Antibody Fv variants against ribosomal protein bS18A

The target was small ribosomal subunit protein bS18A from Streptomyces griseus subsp. griseus: MARQQEPRKPFKSRPNPLDAAEITYIDYKDTDLLRRFVSDRGKIRGRRVTRISARQQRQVAAAIKNAREMALLPYTGSPAGT

The starting Fv, with heavy (HC) and light (LC) chains each numbered sequentially: VH: QVQLQESGPGLVKPSETLSLTCTVSGFKVSTRFLHWVRQAPGKGLEWLGVIDIFRITLYNTPFTSRLTISVDTSKNQFSLKLSSVTAADTAVYYCARKVYGAFDHWGQGTLVTVSS VL: EIVLTQSPDFQSVTPKEKVTITCRASQSVLIFLHWYQQKPDQSPKLLIKHVNELESGIPSRFSGSGSGTDFTLTINSLEAEDAATYYCQQSIRELSTFGQGTKLEIK

Predicted complex (target, then binder):
């Protein structure tokens, strides 16, 4: 038996977090929610990490983009001041 | 109609654990970020912490070792436990909902006194 | 941590007069600044969000202004029922902080 095929990581069937929260509209002013979808460096997390639908991912990305333009969230590569 | 209400013992002995429950109606606890804020008698408002829709918690720095916030979706409640209390923890405790960065709904508050 | 410093701590006011309360942040909070009213033995009540957005059901005599580090709450023609303590709050950080409060009393 030369080949072992294991999942790279155990897949739990985790619910889509936006569906579980019954969130259908993603507002650019909800910066606390949007922060859950950005990394420490301000990069928008990929769907593999977020576990949301492609449509929801586009909504989140658009809301983050709007929030950055309204100065509500930082742009990528912009660390907190010191 | 959105409503939050705190409940729990009004008197807690020093070194013991303060335990409060917030009962929510008009929305599901699973759909919003839920916060605890307290106010010592005659003092200002102090933010304690939050539990989010992902069950991730963030606590204010002085409380990180003593504070636990949890949610019970079946009862539509969320809870606060603050361990190792002292007289400095005597306060009115509020549960609150935060929407777009602002606390738009608050419970009526419950006074907890820490006394021997 | 972002410190919000309100001024004044206390003010004795006359009805019908214009009252201003200031809030200064230790670093920029952009527009993530909100105002609350708290009457004795009551919970806080949201008045204004994002500097100048009046919350539903709040009288139009309340208004807000400012940006960055300096913010003002204005009560254009004070009513007796406006006697309360007023707090500012920032939400630029998830770790929210409040100002120390400004108490208004009717003269």

All structures and binding changes were computed predictions, not measurements.

1. HC Lys28 to Val weakened the interface relative to the starting design, according to the model. In CDR-H1, the lysine had formed a salt bridge with target Glu22, which a short, uncharged valine cannot make. Losing that pairing may have been the cost, but the mutant could not be placed reliably. The starting design remained the running best.

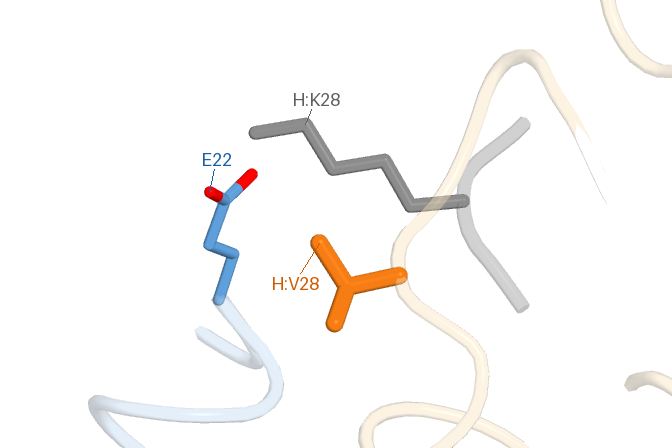
HC Lys28 to Val beside target Glu22, with the old side chain gray, the new one orange and the target blue. The close-ups each come from a single predicted structure, whose polar contacts are dashed; the text counts only contacts that most of the models share.

2. HC Tyr100 to Gln was expected to strengthen binding. The CDR-H3 tyrosine had rested against target Asp27, Lys29 and Asp30. Glutamine still lay against Lys29 and Asp30 and hydrogen-bonded to both aspartates, while LC Glu94 gained contact with target Arg35. A smaller, neutral side chain seemed to suit this charged loop. The mutant became the running best.

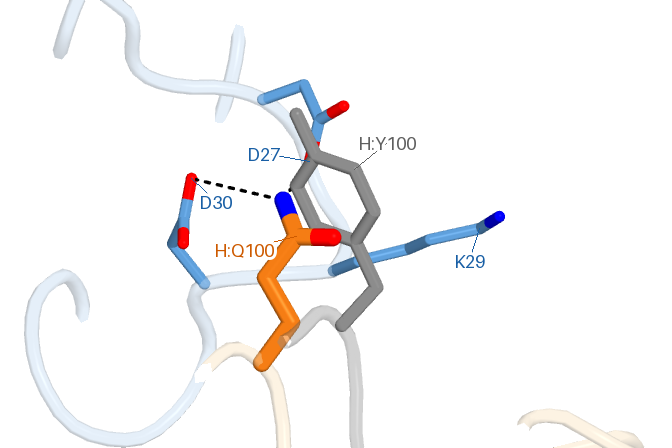
HC Tyr100 to Gln, with target Asp27, Lys29 and Asp30.

3. The mutant combining HC Phe33 to Trp, HC Gln100 to Val and LC Phe32 to Leu was a better predicted binder than the running best. In CDR-H1, tryptophan kept contact with target Asp32 and Leu33 but not Arg36. Valine gave up glutamine's hydrogen bonds and sat against target Asp27, Lys29 and Asp30. In CDR-L1, leucine retained target Lys29 and Leu72 but not Tyr28. Elsewhere, LC Glu53 lost its salt bridge to target Lys29, and packing lapsed between HC Asp52 and target Arg36 and between LC Glu94 and target Arg35. These contacts did not explain the gain, and no single replacement could be credited. All three were carried forward.

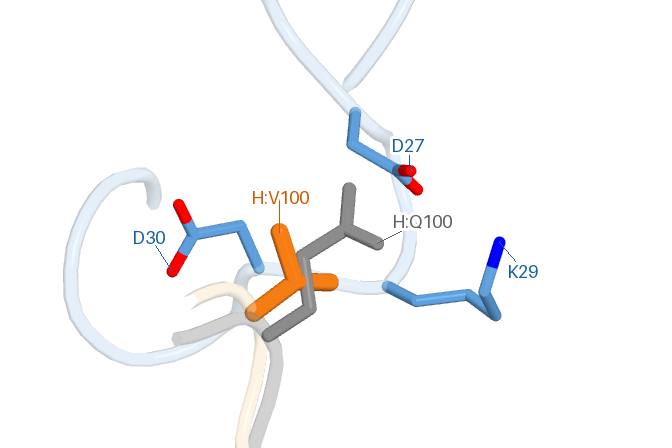
HC Gln100 to Val, with target Asp27, Lys29 and Asp30.

4. HC Phe54 to Trp left the modelled interface about as strong. The CDR-H2 phenylalanine had met target Pro17, Arg36 and Phe37, and the larger ring also reached Leu33. The extra hydrophobic contact apparently added little, and HC Phe54 stayed.

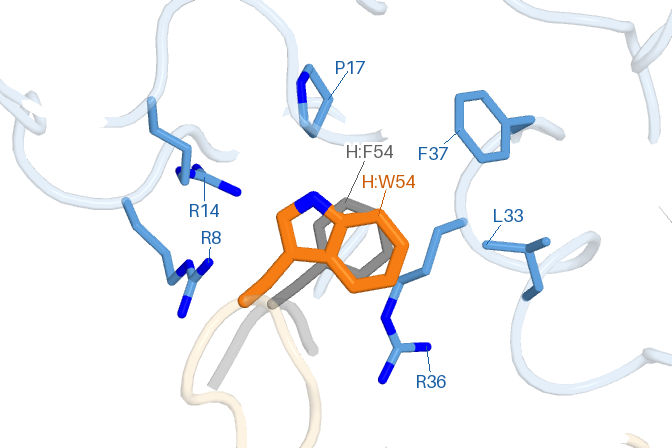
HC Phe54 to Trp, with target residues including Pro17, Leu33, Arg36 and Phe37.

5. HC Asp52 to Tyr, LC His50 to Glu and LC Ile92 to Trp were together predicted to weaken binding greatly. Previously, HC Asp52 in CDR-H2 had formed a salt bridge with target Arg36, LC His50 in CDR-L2 had leaned on target Lys29, and LC Ile92 in CDR-L3 had made a backbone hydrogen bond to target Arg35. No dependable bound structure emerged for the mutant. The lost charge pair or the added bulk could have been responsible, but the effects were inseparable. None was kept.

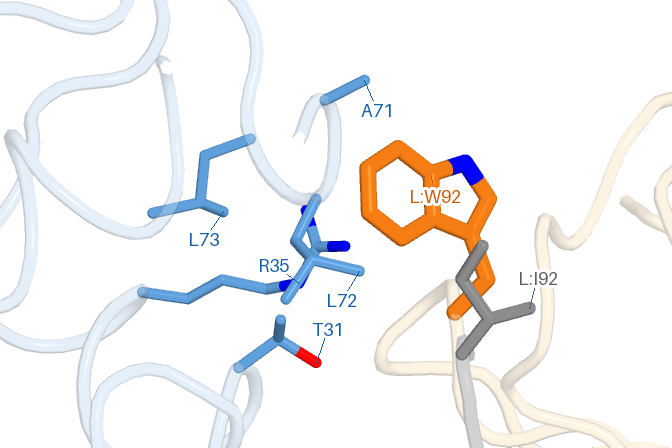
LC Ile92 to Trp, with target Thr31, Arg35, Ala71, Leu72 and Leu73.

6. The LC His50 to Ile mutant was a worse predicted binder than the running best. Isoleucine contacted target Leu72 instead of Lys29, and the Fv shifted. LC Leu30 reached target Leu73, LC Ile31 reached target Leu72, and LC Ser91 gained a backbone hydrogen bond to target Arg35. Meanwhile, HC Thr31 left target Glu22, and HC Val100 left target Asp27 and Asp30. The LC gains seemingly failed to offset the HC losses, and histidine was retained.

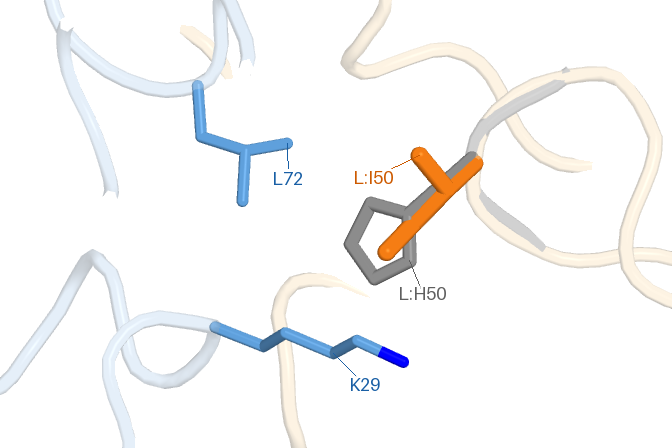
LC His50 to Ile near target Lys29 and Leu72, with the old binder overlaid on the new pose.

7. The model indicated that LC Leu32 to Thr left interface strength essentially intact. Leucine had lain against target Lys29 and Leu72, whereas the smaller, more polar threonine only grazed Leu72. Close packing here therefore appeared dispensable. The running best kept leucine.

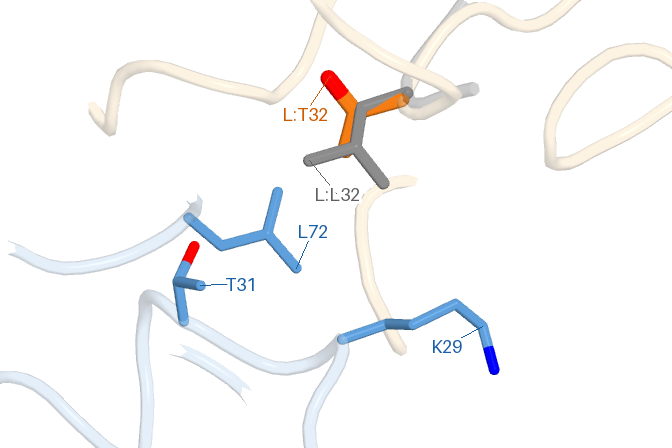
LC Leu32 to Thr, with target Lys29, Thr31 and Leu72.

8. LC Leu30 to Ala was predicted to strengthen binding greatly. The CDR-L1 leucine had pressed against target Ala71 and Leu72, while alanine only brushed these and Met70. LC Ser91 in CDR-L3 also gained a backbone hydrogen bond to target Thr31. Removing bulk may have let the LC loops settle more favorably against the target. This mutant became the running best.

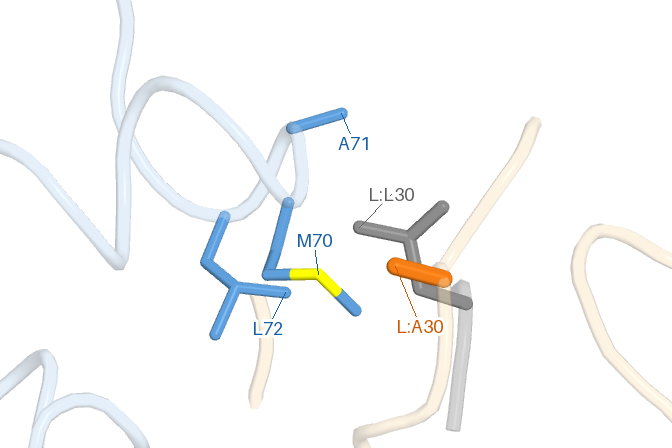
LC Leu30 to Ala, with target Met70, Ala71 and Leu72.

9. The LC Ser96 to Thr mutant was computed to bind about as well as the running best. Neither residue at this CDR-L3 position made lasting contact with the target, so the added methyl group probably had nothing to engage. Serine stayed.

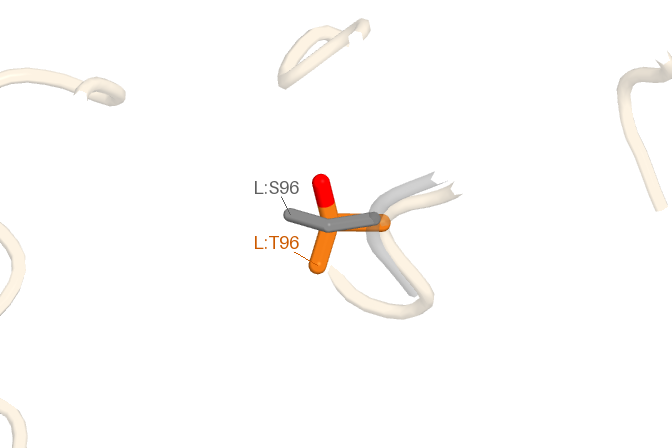
LC Ser96 to Thr, with no target residue near enough to draw.

10. HC Trp33 to Phe left the interface about as strong in the model. Tryptophan had covered target Asp32 and Leu33, and the restored phenylalanine met only Asp32. Either aromatic ring seemed adequate in this background, and tryptophan was retained.

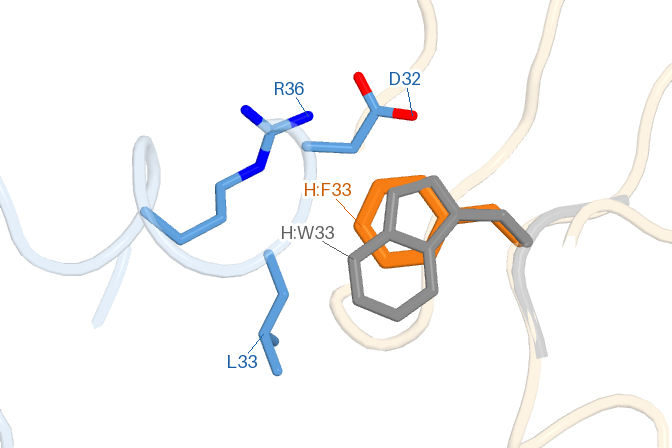
HC Trp33 to Phe near target Asp32, Leu33 and Arg36, with the old binder overlaid on the new pose.

11. HC Phe54 to Val, LC Ile31 to Trp and LC Ile92 to Phe were together expected to weaken binding. Valine only skimmed target Pro17 and Arg36, where the ring had rested. In CDR-L1, tryptophan exchanged isoleucine's contact with target Lys29 for Tyr28, Met70 and Leu72. LC Phe92 kept the backbone hydrogen bond to target Arg35 and added contact with Leu72. However, LC Leu32 parted from target Lys29, and LC Ser91 lost its hydrogen bond to target Thr31. The new rings may have crowded the area around target Leu72, though this mutant alone could not assign blame. The running best was unchanged.

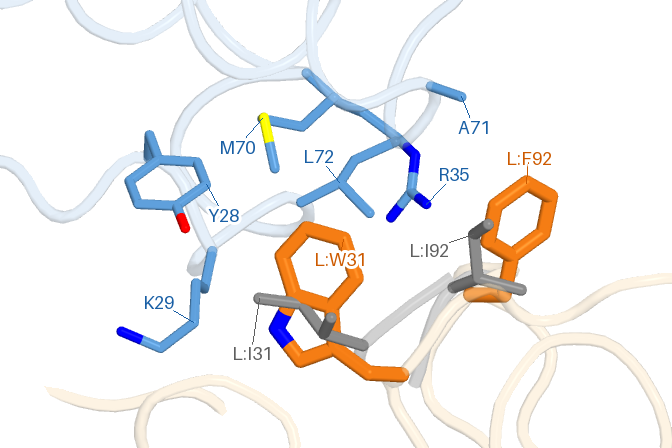
LC Ile92 to Phe and LC Ile31 to Trp, with target Tyr28, Lys29, Arg35, Met70, Ala71 and Leu72.

12. The HC Val100 to Asp mutant was modelled as a worse binder than the running best. Valine had contacted target Asp27, Lys29 and Asp30. Aspartate packed only against Asp27 and brought its negative charge near both target aspartates. Repulsion was the likely cause, since the tyrosine, glutamine and valine accommodated here were all neutral. Valine stayed.

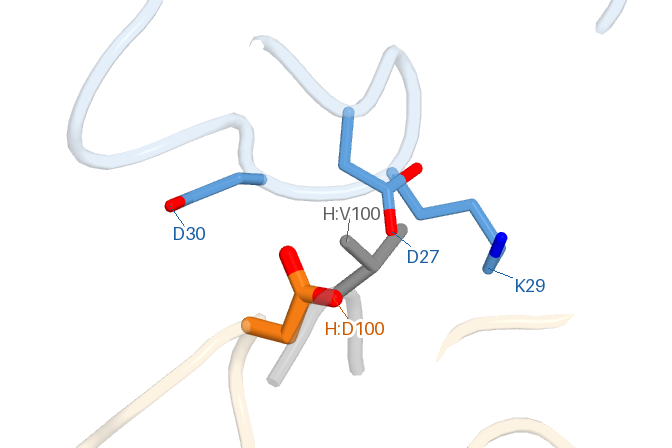
HC Val100 to Asp, with target Asp27, Lys29 and Asp30.

13. According to the model, HC Asp52 to Glu roughly preserved interface strength. The longer acid maintained the salt bridge to target Arg36, and LC Glu94 picked up contact with target Arg35. Charge appeared to matter more than exact reach. Aspartate was retained.

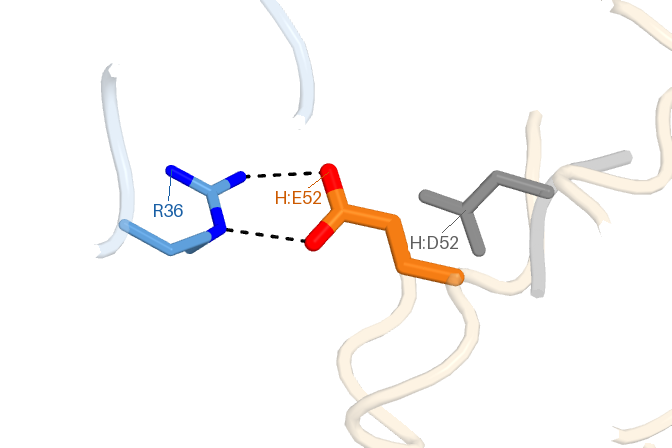
HC Asp52 to Glu, with target Arg36.

14. LC Arg93 to Gly was expected to leave binding about the same. Both residues at this CDR-L3 position made only glancing contact with target Arg35, while neighboring LC Glu94 settled against it in the mutant. The LC arginine side chain probably contributed little, and the replacement was not carried forward.

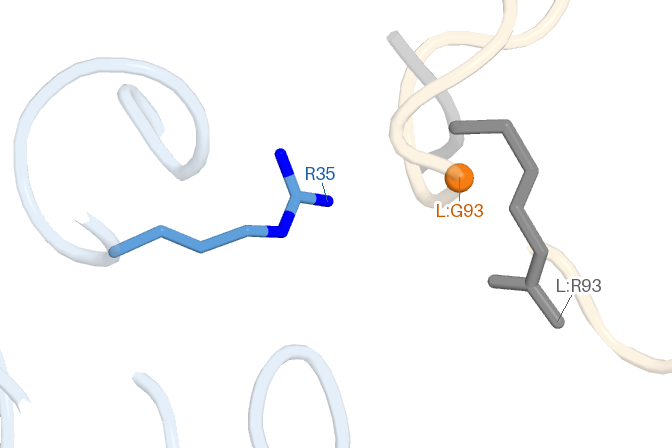
LC Arg93 to Gly, with target Arg35.

15. The HC Phe54 to Val mutant was about as good a predicted binder as the running best. Packing against target Pro17 and Arg36 dwindled to a light touch, so, as with tryptophan, size here seemed unimportant. This suggested that the loss in mutant 11 involved one or both LC replacements. Phenylalanine stayed.

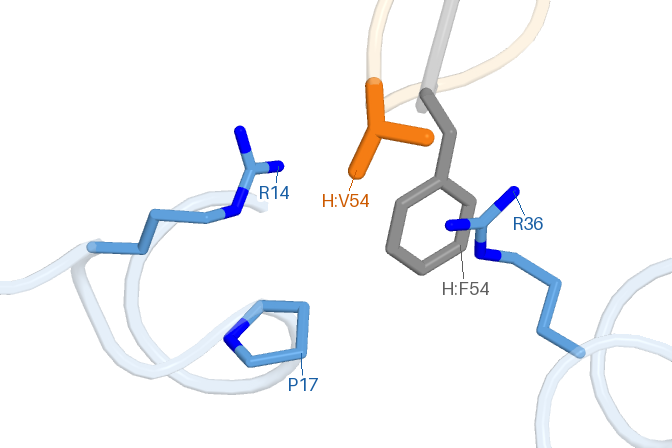
HC Phe54 to Val, with target Arg14, Pro17 and Arg36.

The overall best was mutant 8: VH: QVQLQESGPGLVKPSETLSLTCTVSGFKVSTRWLHWVRQAPGKGLEWLGVIDIFRITLYNTPFTSRLTISVDTSKNQFSLKLSSVTAADTAVYYCARKVVGAFDHWGQGTLVTVSS VL: EIVLTQSPDFQSVTPKEKVTITCRASQSVAILLHWYQQKPDQSPKLLIKHVNELESGIPSRFSGSGSGTDFTLTINSLEAEDAATYYCQQSIRELSTFGQGTKLEIK

It differed from the start by HC Phe33 to Trp, HC Tyr100 to Val, LC Leu30 to Ala and LC Phe32 to Leu. Its predicted binding was far better, and its interface was modelled with confidence.

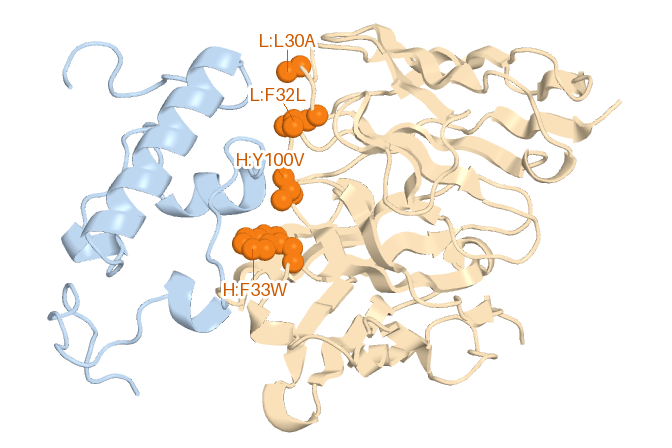
The whole final complex, with the target pale blue, the binder pale orange and side chains that differ from the start as orange spheres.

Overall, the predictions favored a binder that complemented this target's charges. Salt bridges joined HC Lys28 to target Glu22, HC Lys98 to target Asp32, and both HC Asp52 and LC Glu94 to target Arg36. Lysine outperformed valine at HC 28 and either acid served at HC 52, while HC Lys98 and LC Glu94 were never varied. Backbone hydrogen bonds linked LC Ser91 and Ile92 to target Thr31 and Arg35, respectively.

Around these contacts, the predictions favored a neutral residue smaller than tyrosine at HC 100, histidine at LC 50 beside target Lys29, and especially a small side chain at LC 30. Either phenylalanine or tryptophan served at HC 33, and HC 54 and LC 32, 93 and 96 tolerated the single replacements tried. The predictions argued against an acid at HC 100, isoleucine at LC 50 and, on the evidence of combined replacements only, losing the acid at HC 52 or adding large aromatic rings at LC 31 and 92.